Student: The target is a HIRAN domain-containing protein from Cryobacterium: MNSHTVPHGIRFGRRATDFPAVVGADVTDRPGASRAPRRGVPASRYLPPQDWDRLLIADAQGLPTLYLAADAGELWLTEPSTGRVVALGNSHLRGLGIWSFWLHNVDQRTIVAREGLLQPGSVVALVREQAHGSGPRGIAVHAATGRPVGHVSPRIAAGLSPLLDGGAGLLAVTLASDPTLARDRPGLVKVIACSPDVIGHLFRRLPQGAPVPLRAHDTVLVA

The starting minibinder is: MSLDLFEDRDEDMIIKLLKSLAKYARRYRRRRARRRGGHGPAIVRALYRKLDRAFRRMVRNYRRR

Computed backbone of the complex, before any changes:
């Protein structure tokens, strides 16, 4: 897909209704930044919206510049030049090959609490359901053991189904499943789905001593 | 190259497993698209289990830092 986003003089628009409210952290004192951060995660931890077009980009190989960092028992999509995180509902993620969503119909007591499944970093399979009745075919989610553990929501499934039916190889990994850390939405299990190449790139370790082109302030952000 | 043995070992193993999965996923993705149902053969499921263990170990090790 097209990852070659050239900055234009166009400065419109936000169409984000499905990701958490993100207060522009220390970057702006303007009134347009929310009145006060009231969430459990400080607003300064998140990449501010004015930086999204510039920093939520693909590298020269078309891979997202983000990586996954572990913190507080969860995995966080992190922008390496600022160290700030990106909420899973962020609309730029899909253009980078990152589908993000919460699992639905998870039996939290049995699957998560009793059996200990779906801990952060768990690999899950996306399984197209067979047709039943007159309803649309959904997408079930199975743990790596094969155990059915939940479903993709109908809205996300509608977007993913053509990709899966067309043969796209998506690998899914949980990022958060601790009920005490589910501050964004109901549904305690947060998941990303990407190609295996993108997943592997997100889990890369940033080399010490080697230049990280996307971390350096000298790196051209319009690549 | 990092010398953090606990983190380097897990990352290297994950990268190798993901490369193996990418090769198999391309083949089985095409077959899954033509066939109804199925999660692929036992080899792919075994790779999922290995990746699952490696990812969870890596997350655990980061928490200890």
């Amino acid at each position: 897909m097209n990852s070659h986003t050239v900055p234009h003089g166009i400065r419109f628009g936000r169409r984000a209704t499905d990701f958490p409210a993100v207060v522009g952290a220390d970057v702006t004192d303007r009134p347009g930044a929310s009145r006060a951060p009231r969430r459990g995660v400080p607003a300064s931890r998140y990449l501010p919206p004015q930086d999204w077009d510039r920093l939520l980009i693909a590298d020269a190989q078309g891979l997202p510049t983000l990586y996954l960092a572990a913190d507080a028992g969860e995995l966080w999509l992190t922008e390496p030049s600022t160290g700030r995180v990106v909420a899973l509902g962020n609309s730029h993620l899909r253009g980078l090959g990152i589908w993000s969503f919460w699992l639905h119909n998870v039996d939290q007591r049995t699957i998560v609490a009793r059996e200990g499944l779906l801990q952060p970093g768990s690999v899950v399979a996306l399984v197209r359901e067979q047709a039943h009745g007159s309803g649309p075919r959904g997408i079930a989610v199975h743990a790596a053991t094969g155990r059915p553990v939940g479903h993709v929501s109908p809205r996300i499934a509608a977007g993913l189904s053509p990709l899966l039916d067309g043969g796209a190889g998506l690998l899914a990994v949980t990022l958060a499943s601790d009920p005490t850390l589910a501050r964004d939405r109901p549904g305690l299990v947060k998941v990303i789905a990407c190609s295996p190449d993108v997943i592997g790139h997100l889990f890369r370790r940033l080399p010490q001593g080697a230049p990280v082109p996307l971390r350096a302030h000298d790196t051209v952000l319009v690549a | 190259m990092s010398l953090d043995l606990f983190e380097d070992r897990d990352e290297d193993m994950i990268i190798k497993l993901l490369k193996s999965l990418a090769k198999y996923a391309r083949r089985y993705r095409r077959r899954r698209a033509r066939r109804r149902g199925g999660h692929g053969p036992a080899i792919v499921r075994a790779l999922y289990r290995k990746l699952d263990r490696a990812f969870r170990r890596m997350v655990r090790n980061y928490r200890r830092r």

How does it sit?

Tutor: All structures and outcomes here are computed, not measured. The binder's second helix lays Tyr48 and Phe55 against a nonpolar target surface around Val123. Its first helix reaches the target's Leu171, Pro196 and Ile199, while acidic residues near its N-terminus pair with the target's Arg205.

Student: Binder Phe55 packs against the target's Gly121, Val123, Val173, Ile199 and Phe203. What is expected of Phe55 to Trp?

Tutor: Binding is likely impaired relative to the start, and no reliable pose emerges. The larger ring may not fit that space.

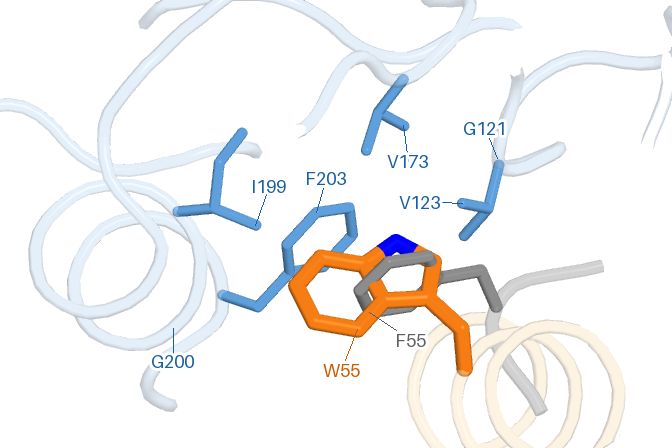
Phe55 to Trp near Val123, Val173, Ile199 and Phe203, with the old side chain gray, the new one orange and target residues blue. Here and below, any dashes link polar atoms that lie close in one sampled model; the text follows the consensus of the predictions, so the two can differ.

Student: Binder Asp4 pairs with Arg205, and Leu21 rests on the target's Leu171. Where does Asp4 to Ser with Leu21 to Lys land?

Tutor: Below the start in the predictions, with no dependable placement. Removing a salt bridge or putting charge against leucine could each be responsible.

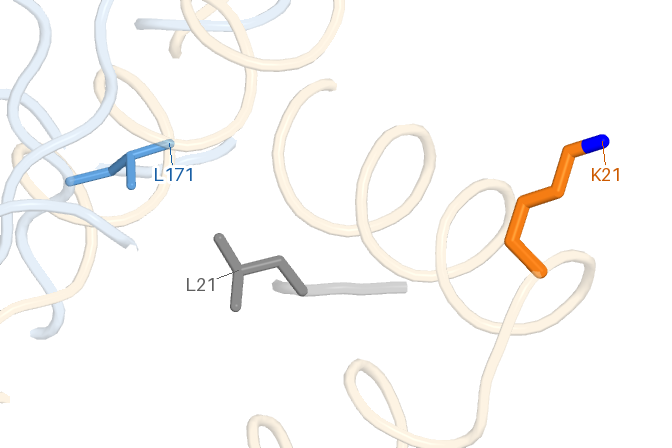
Leu21 to Lys beside target Leu171, overlaid on the earlier pose.

Student: Binder Asp8 also pairs with Arg205, and Leu51 grazes Val123 and Leu171. How does Asp8 to Ser with Leu51 to Asn stack up?

Tutor: It is predicted to fall behind, its pose uncertain. Asparagine may suit that greasy surface and the helix poorly, but the missing acid could matter too.

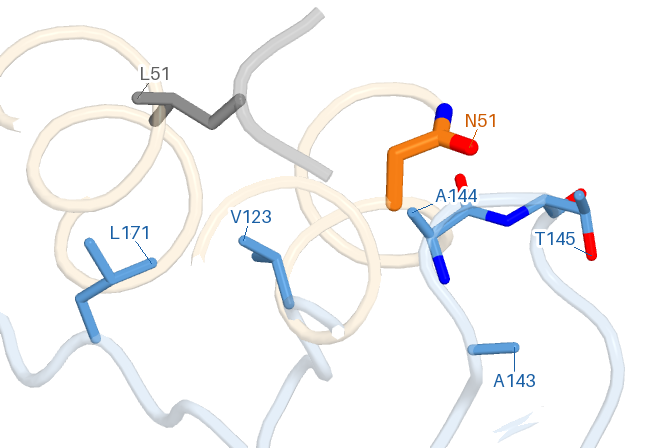
Leu51 to Asn near target Val123 and Leu171, overlaid on the earlier pose.

Student: Binder Arg36, in the loop between the helices, has no lasting target contact. Is Arg36 to Leu worse at binding?

Tutor: Yes, it is predicted to be worse, and it finds no convincing pose. The contacts don't explain why.

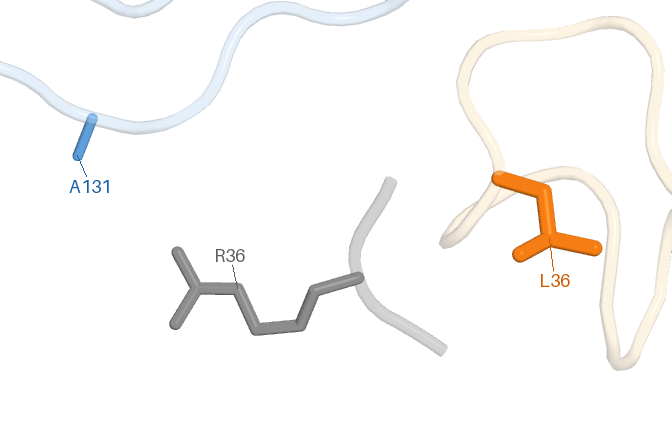
Arg36 to Leu near target Ala131, overlaid on the earlier pose.

Student: Binder Tyr62, just past the second helix, lies on the target's Ala70. Does binding rise after Tyr62 to Leu?

Tutor: No, predicted binding falls, and the placement is unclear. Perhaps a broad ring covers that small residue better.

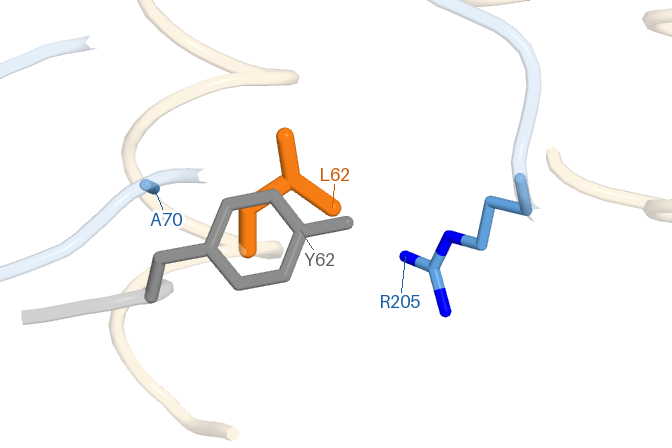
Tyr62 to Leu, with target Ala70 and Arg205.

Student: Binder Asp52 hydrogen-bonds to the backbone of Val123 and packs against Val123 and Ala144. What should we expect from Asp52 to Ser?

Tutor: Binding is likely much improved, making this the best design so far. Serine keeps the backbone bond and touches the target's Ser122. The pose shifts: binder Arg56 now hydrogen-bonds to Ser122, while Asp4 leaves Arg205. A small neutral side chain probably makes the backbone bond without the cost of burying a charge.

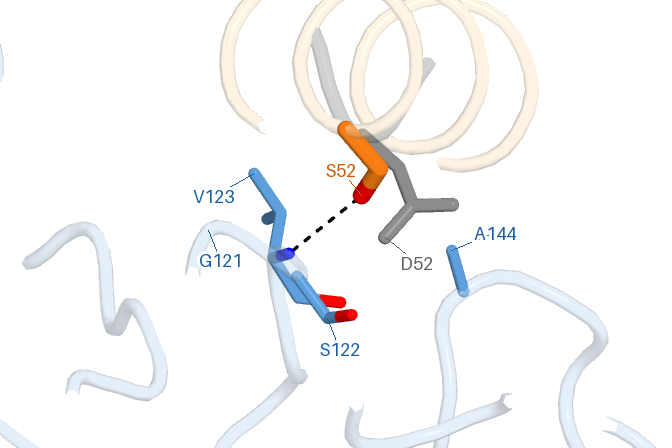
Asp52 to Ser beside target Ser122, Val123 and Ala144.

Student: Keeping Ser52, take Glu11 to Ile, Arg29 to Met and Arg49 to Lys. Glu11 pairs with Arg205, Arg29 bonds to the target's Gly167 backbone, and Arg49 packs on Ala144. Where does this variant land?

Tutor: Far below the best design so far, by prediction, with no trustworthy pose. Isoleucine and methionine cannot make those polar links, though no single change can be blamed.

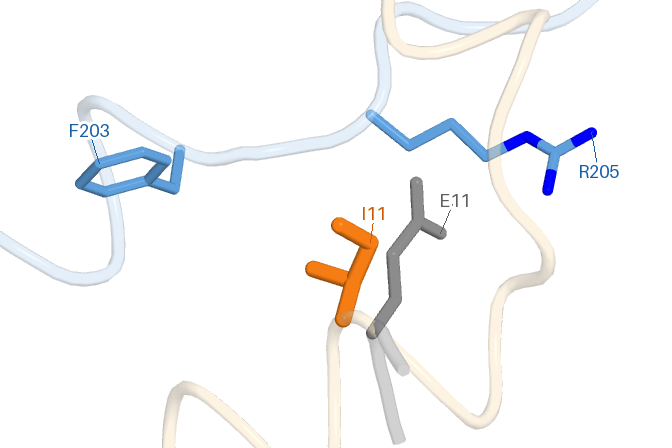
Glu11 to Ile near target Phe203 and Arg205.

Student: Binder Arg45 brushes Ala144 and Gly146. Arg56 bonds to the target's Ser122 and Gly116 backbone, and lies along Gln119 and Gly121. How does changing both to Tyr compare?

Tutor: It is computed to be far behind, without a settled pose. Arg56 had more to lose, and a stiff ring may be unable to follow that target loop, but the changes aren't separated.

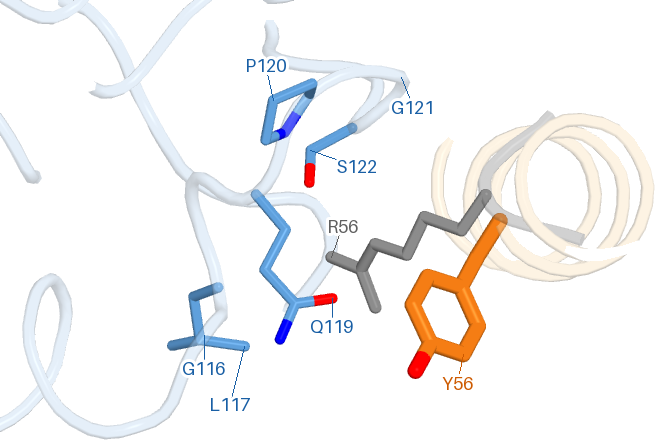
Arg56 to Tyr beside target Gly116, Gln119, Gly121 and Ser122.

Student: Binder Arg63, in the tail, holds no steady contact. Is Arg63 to Leu worse?

Tutor: Yes, the prediction is worse. Leucine reaches the target's Ala70 and Leu75, but the pose moves, parting Glu11 from Arg205 and Tyr48 from Leu171. The new packing seems to cost more elsewhere than it brings.

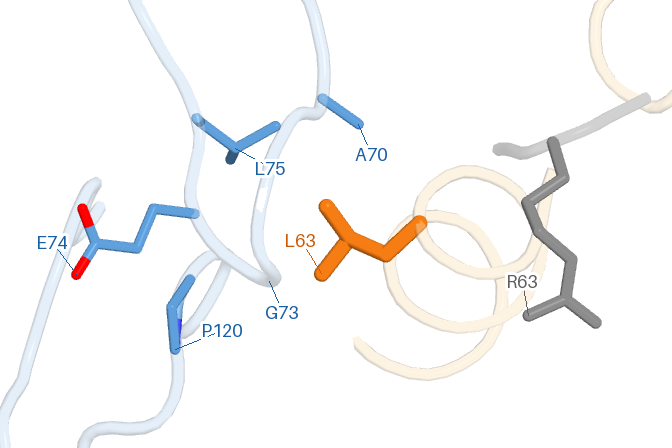
Arg63 to Leu near target Ala70 and Leu75, with the old binder overlaid on the new pose.

Student: Binder Asp4 is now free of the target, and Glu11 still pairs with Arg205. Does binding rise with Asp4 to Glu and Glu11 to Tyr?

Tutor: Yes, it is predicted to rise, and both changes carry forward. In a shifted pose, Glu4 pairs with Arg205, while Tyr11 bonds to the target's Gly200 backbone and packs against Phe203 and Arg204. Plausibly the longer acid takes over the salt bridge while the ring adds packing.

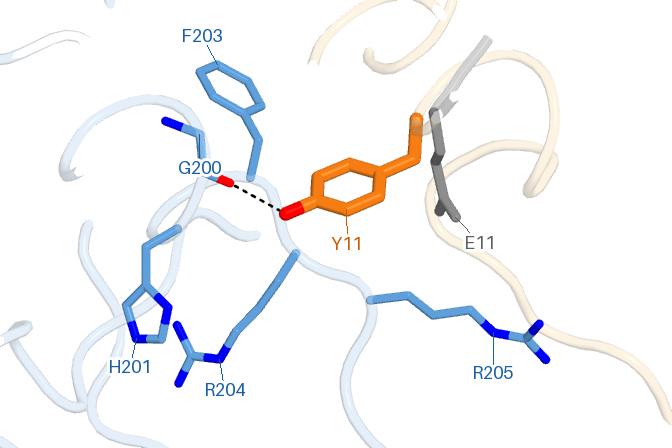
Glu11 to Tyr near target Gly200, Phe203, Arg204 and Arg205.

Student: Binder Phe55 still sits among Val123, Val173, Ile199 and Phe203. What is the outlook for Phe55 to Ala?

Tutor: Binding is likely severely impaired, with no reliable pose. Alanine presumably leaves a hole. Together with tryptophan, this suggests a pocket sized for phenylalanine.

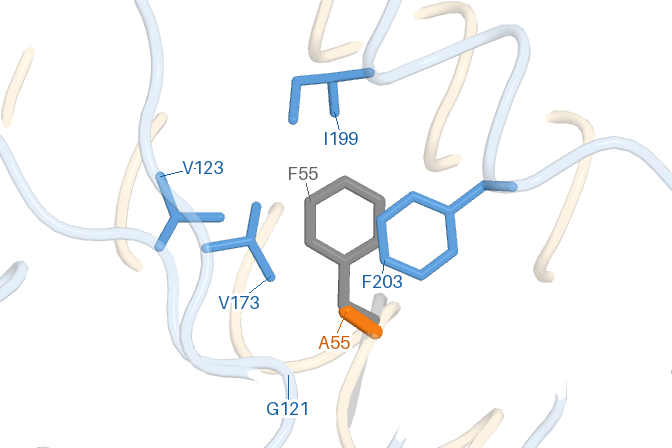
Phe55 to Ala among target Val123, Val173, Ile199 and Phe203.

Student: Binder Leu21 touches Leu171, Gly40 has no regular contact, and Arg45 skims the target's Ala144 loop. Where do Leu21 to Phe, Gly40 to Gln and Arg45 to Met land together?

Tutor: Above the best design so far in the predictions, so all three stay. Phe21 spreads across Gly169, Leu170, Leu171 and Pro196, Met45 packs on Ala144, and Gln40 only grazes the target. As the pose adjusts, Arg49 bonds to the Ala144 backbone and Glu4 loses Arg205. Wider nonpolar coverage by Phe21 may help, though it isn't isolated.

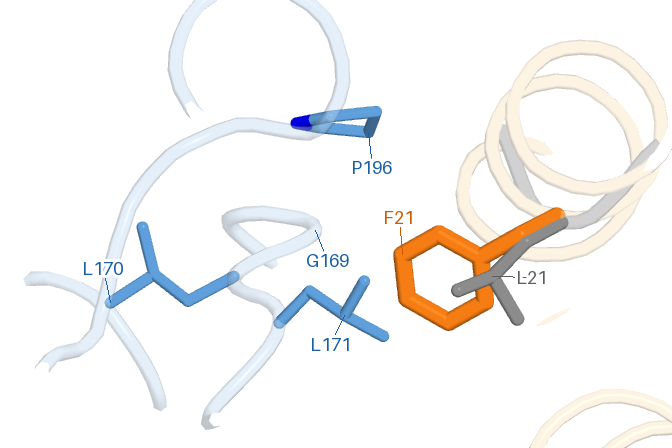
Leu21 to Phe against target Gly169, Leu170, Leu171 and Pro196.

Student: Binder Leu18 packs on Pro196 and Ile199, Phe21 covers the patch you just described, and Met58 barely reaches Phe203 and Arg205. How do Leu18 to Ile, Phe21 to His and Met58 to Ile stack up?

Tutor: Behind, as modelled. Ile18 loses Ile199, His21 loses Leu170 and Pro196, and Ile58 makes only glancing contact. Tyr11 also drops its backbone bond. Thinner packing along the first helix is a likely cause.

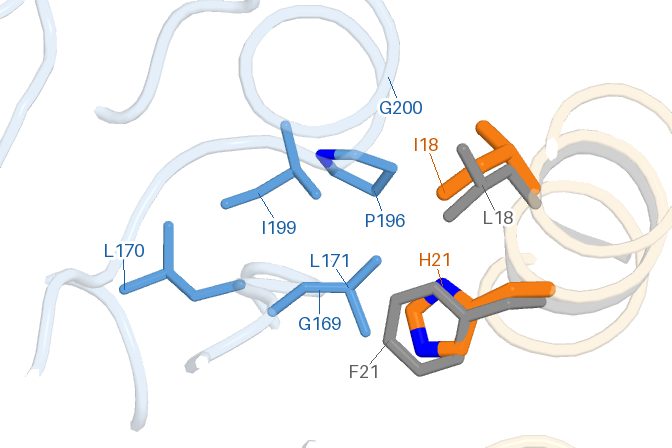
Phe21 to His and Leu18 to Ile near target Leu170, Leu171, Pro196 and Ile199.

Student: Binder Ile14, in the first helix, makes no persistent contact. Is Ile14 to Leu worse?

Tutor: No, it is predicted to be about equivalent, and isn't kept. Leucine reaches Phe203, but that contact apparently adds little.

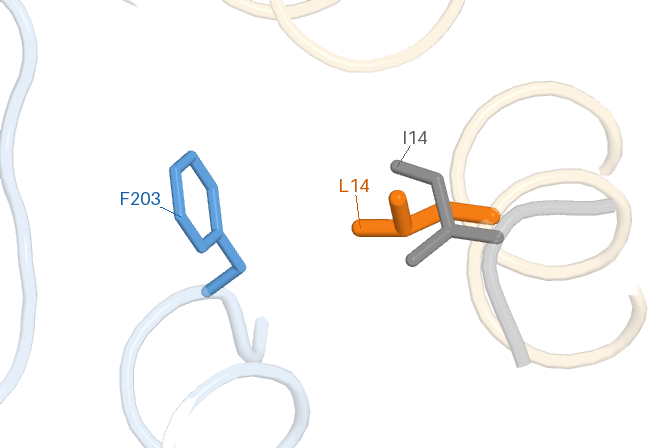
Ile14 to Leu beside target Phe203.

Student: Binder Phe6 stays off the target, Tyr11 engages Gly200, Phe203 and Arg204, and Arg65 sits near the like-charged Arg205. Does binding rise with Phe6 to Tyr, Tyr11 to Asn and Arg65 to Glu?

Tutor: No, predicted binding stays about flat, so none is adopted. Asn11 merely brushes Arg205, Tyr6 and Glu65 make no steady contact, and Glu7 replaces Asp8 as Arg205's partner. Relieving the repulsion may offset the lost ring, or Tyr11 may matter less than its contacts suggest.

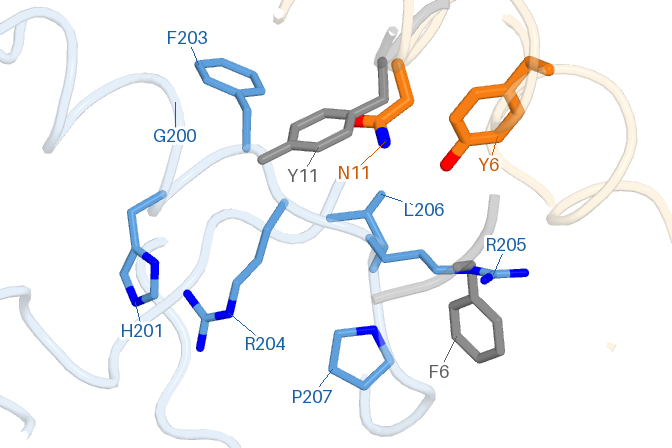
Tyr11 to Asn and Phe6 to Tyr near target Gly200, Phe203, Arg204 and Arg205.

Student: Binder Leu5 grazes Arg205, and Met45 rests on Ala144. What is expected of Leu5 to Glu with Met45 to Arg?

Tutor: Binding is likely comparable, and neither is kept. Glu5 finds no steady partner and Arg45 skims the Ala144 loop. Arg49 loses its backbone bond, while Glu7 pairs with Arg205 and Tyr48 reaches Ala144. Methionine therefore seems dispensable at position 45.

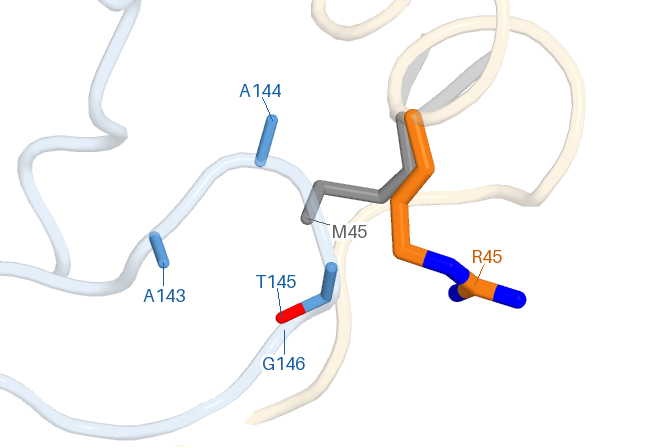
Met45 to Arg beside target Ala144, Thr145 and Gly146.

Student: Which design is best overall?

Tutor: The one carrying Glu4, Tyr11, Phe21, Gln40, Met45 and Ser52, predicted to bind far better than the start, with a confident interface: MSLELFEDRDYDMIIKLLKSFAKYARRYRRRRARRRGGHQPAIVMALYRKLSRAFRRMVRNYRRR

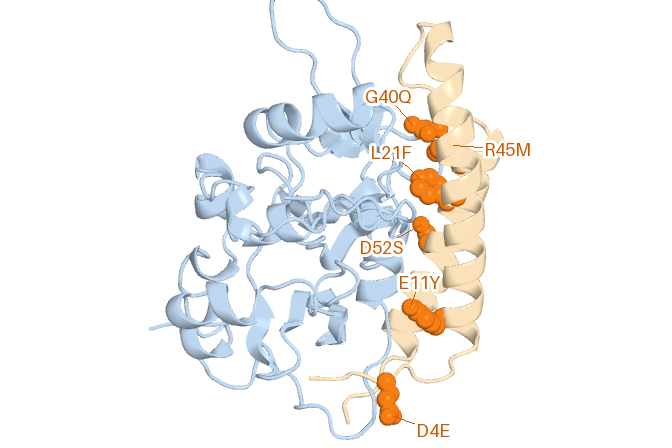
The whole final complex, with the target pale blue, the binder pale orange and side chains that differ from the start as orange spheres.

Student: So what does this target want from a binder?

Tutor: The predictions favor phenylalanine at binder position 55, in the pocket of Val123, Val173, Ile199 and Phe203, and a small neutral serine at 52, bonded to the Val123 backbone. Tyrosine at 62 is preferred to leucine over Ala70. Tyr48 packs near the pocket, though it was never varied.

Grouped changes suggest, less firmly, nonpolar Leu18, Phe21 and Leu51 around Leu171, Pro196 and Ile199, arginines at 29 and 56 bonding to target loops, and an acid near Arg205. Positions 11, 14 and 45 allow some latitude.

The predictions disfavor tryptophan or alanine at 55, charged or polar groups against the Leu171 patch, and leucine in place of Arg36 or Arg63.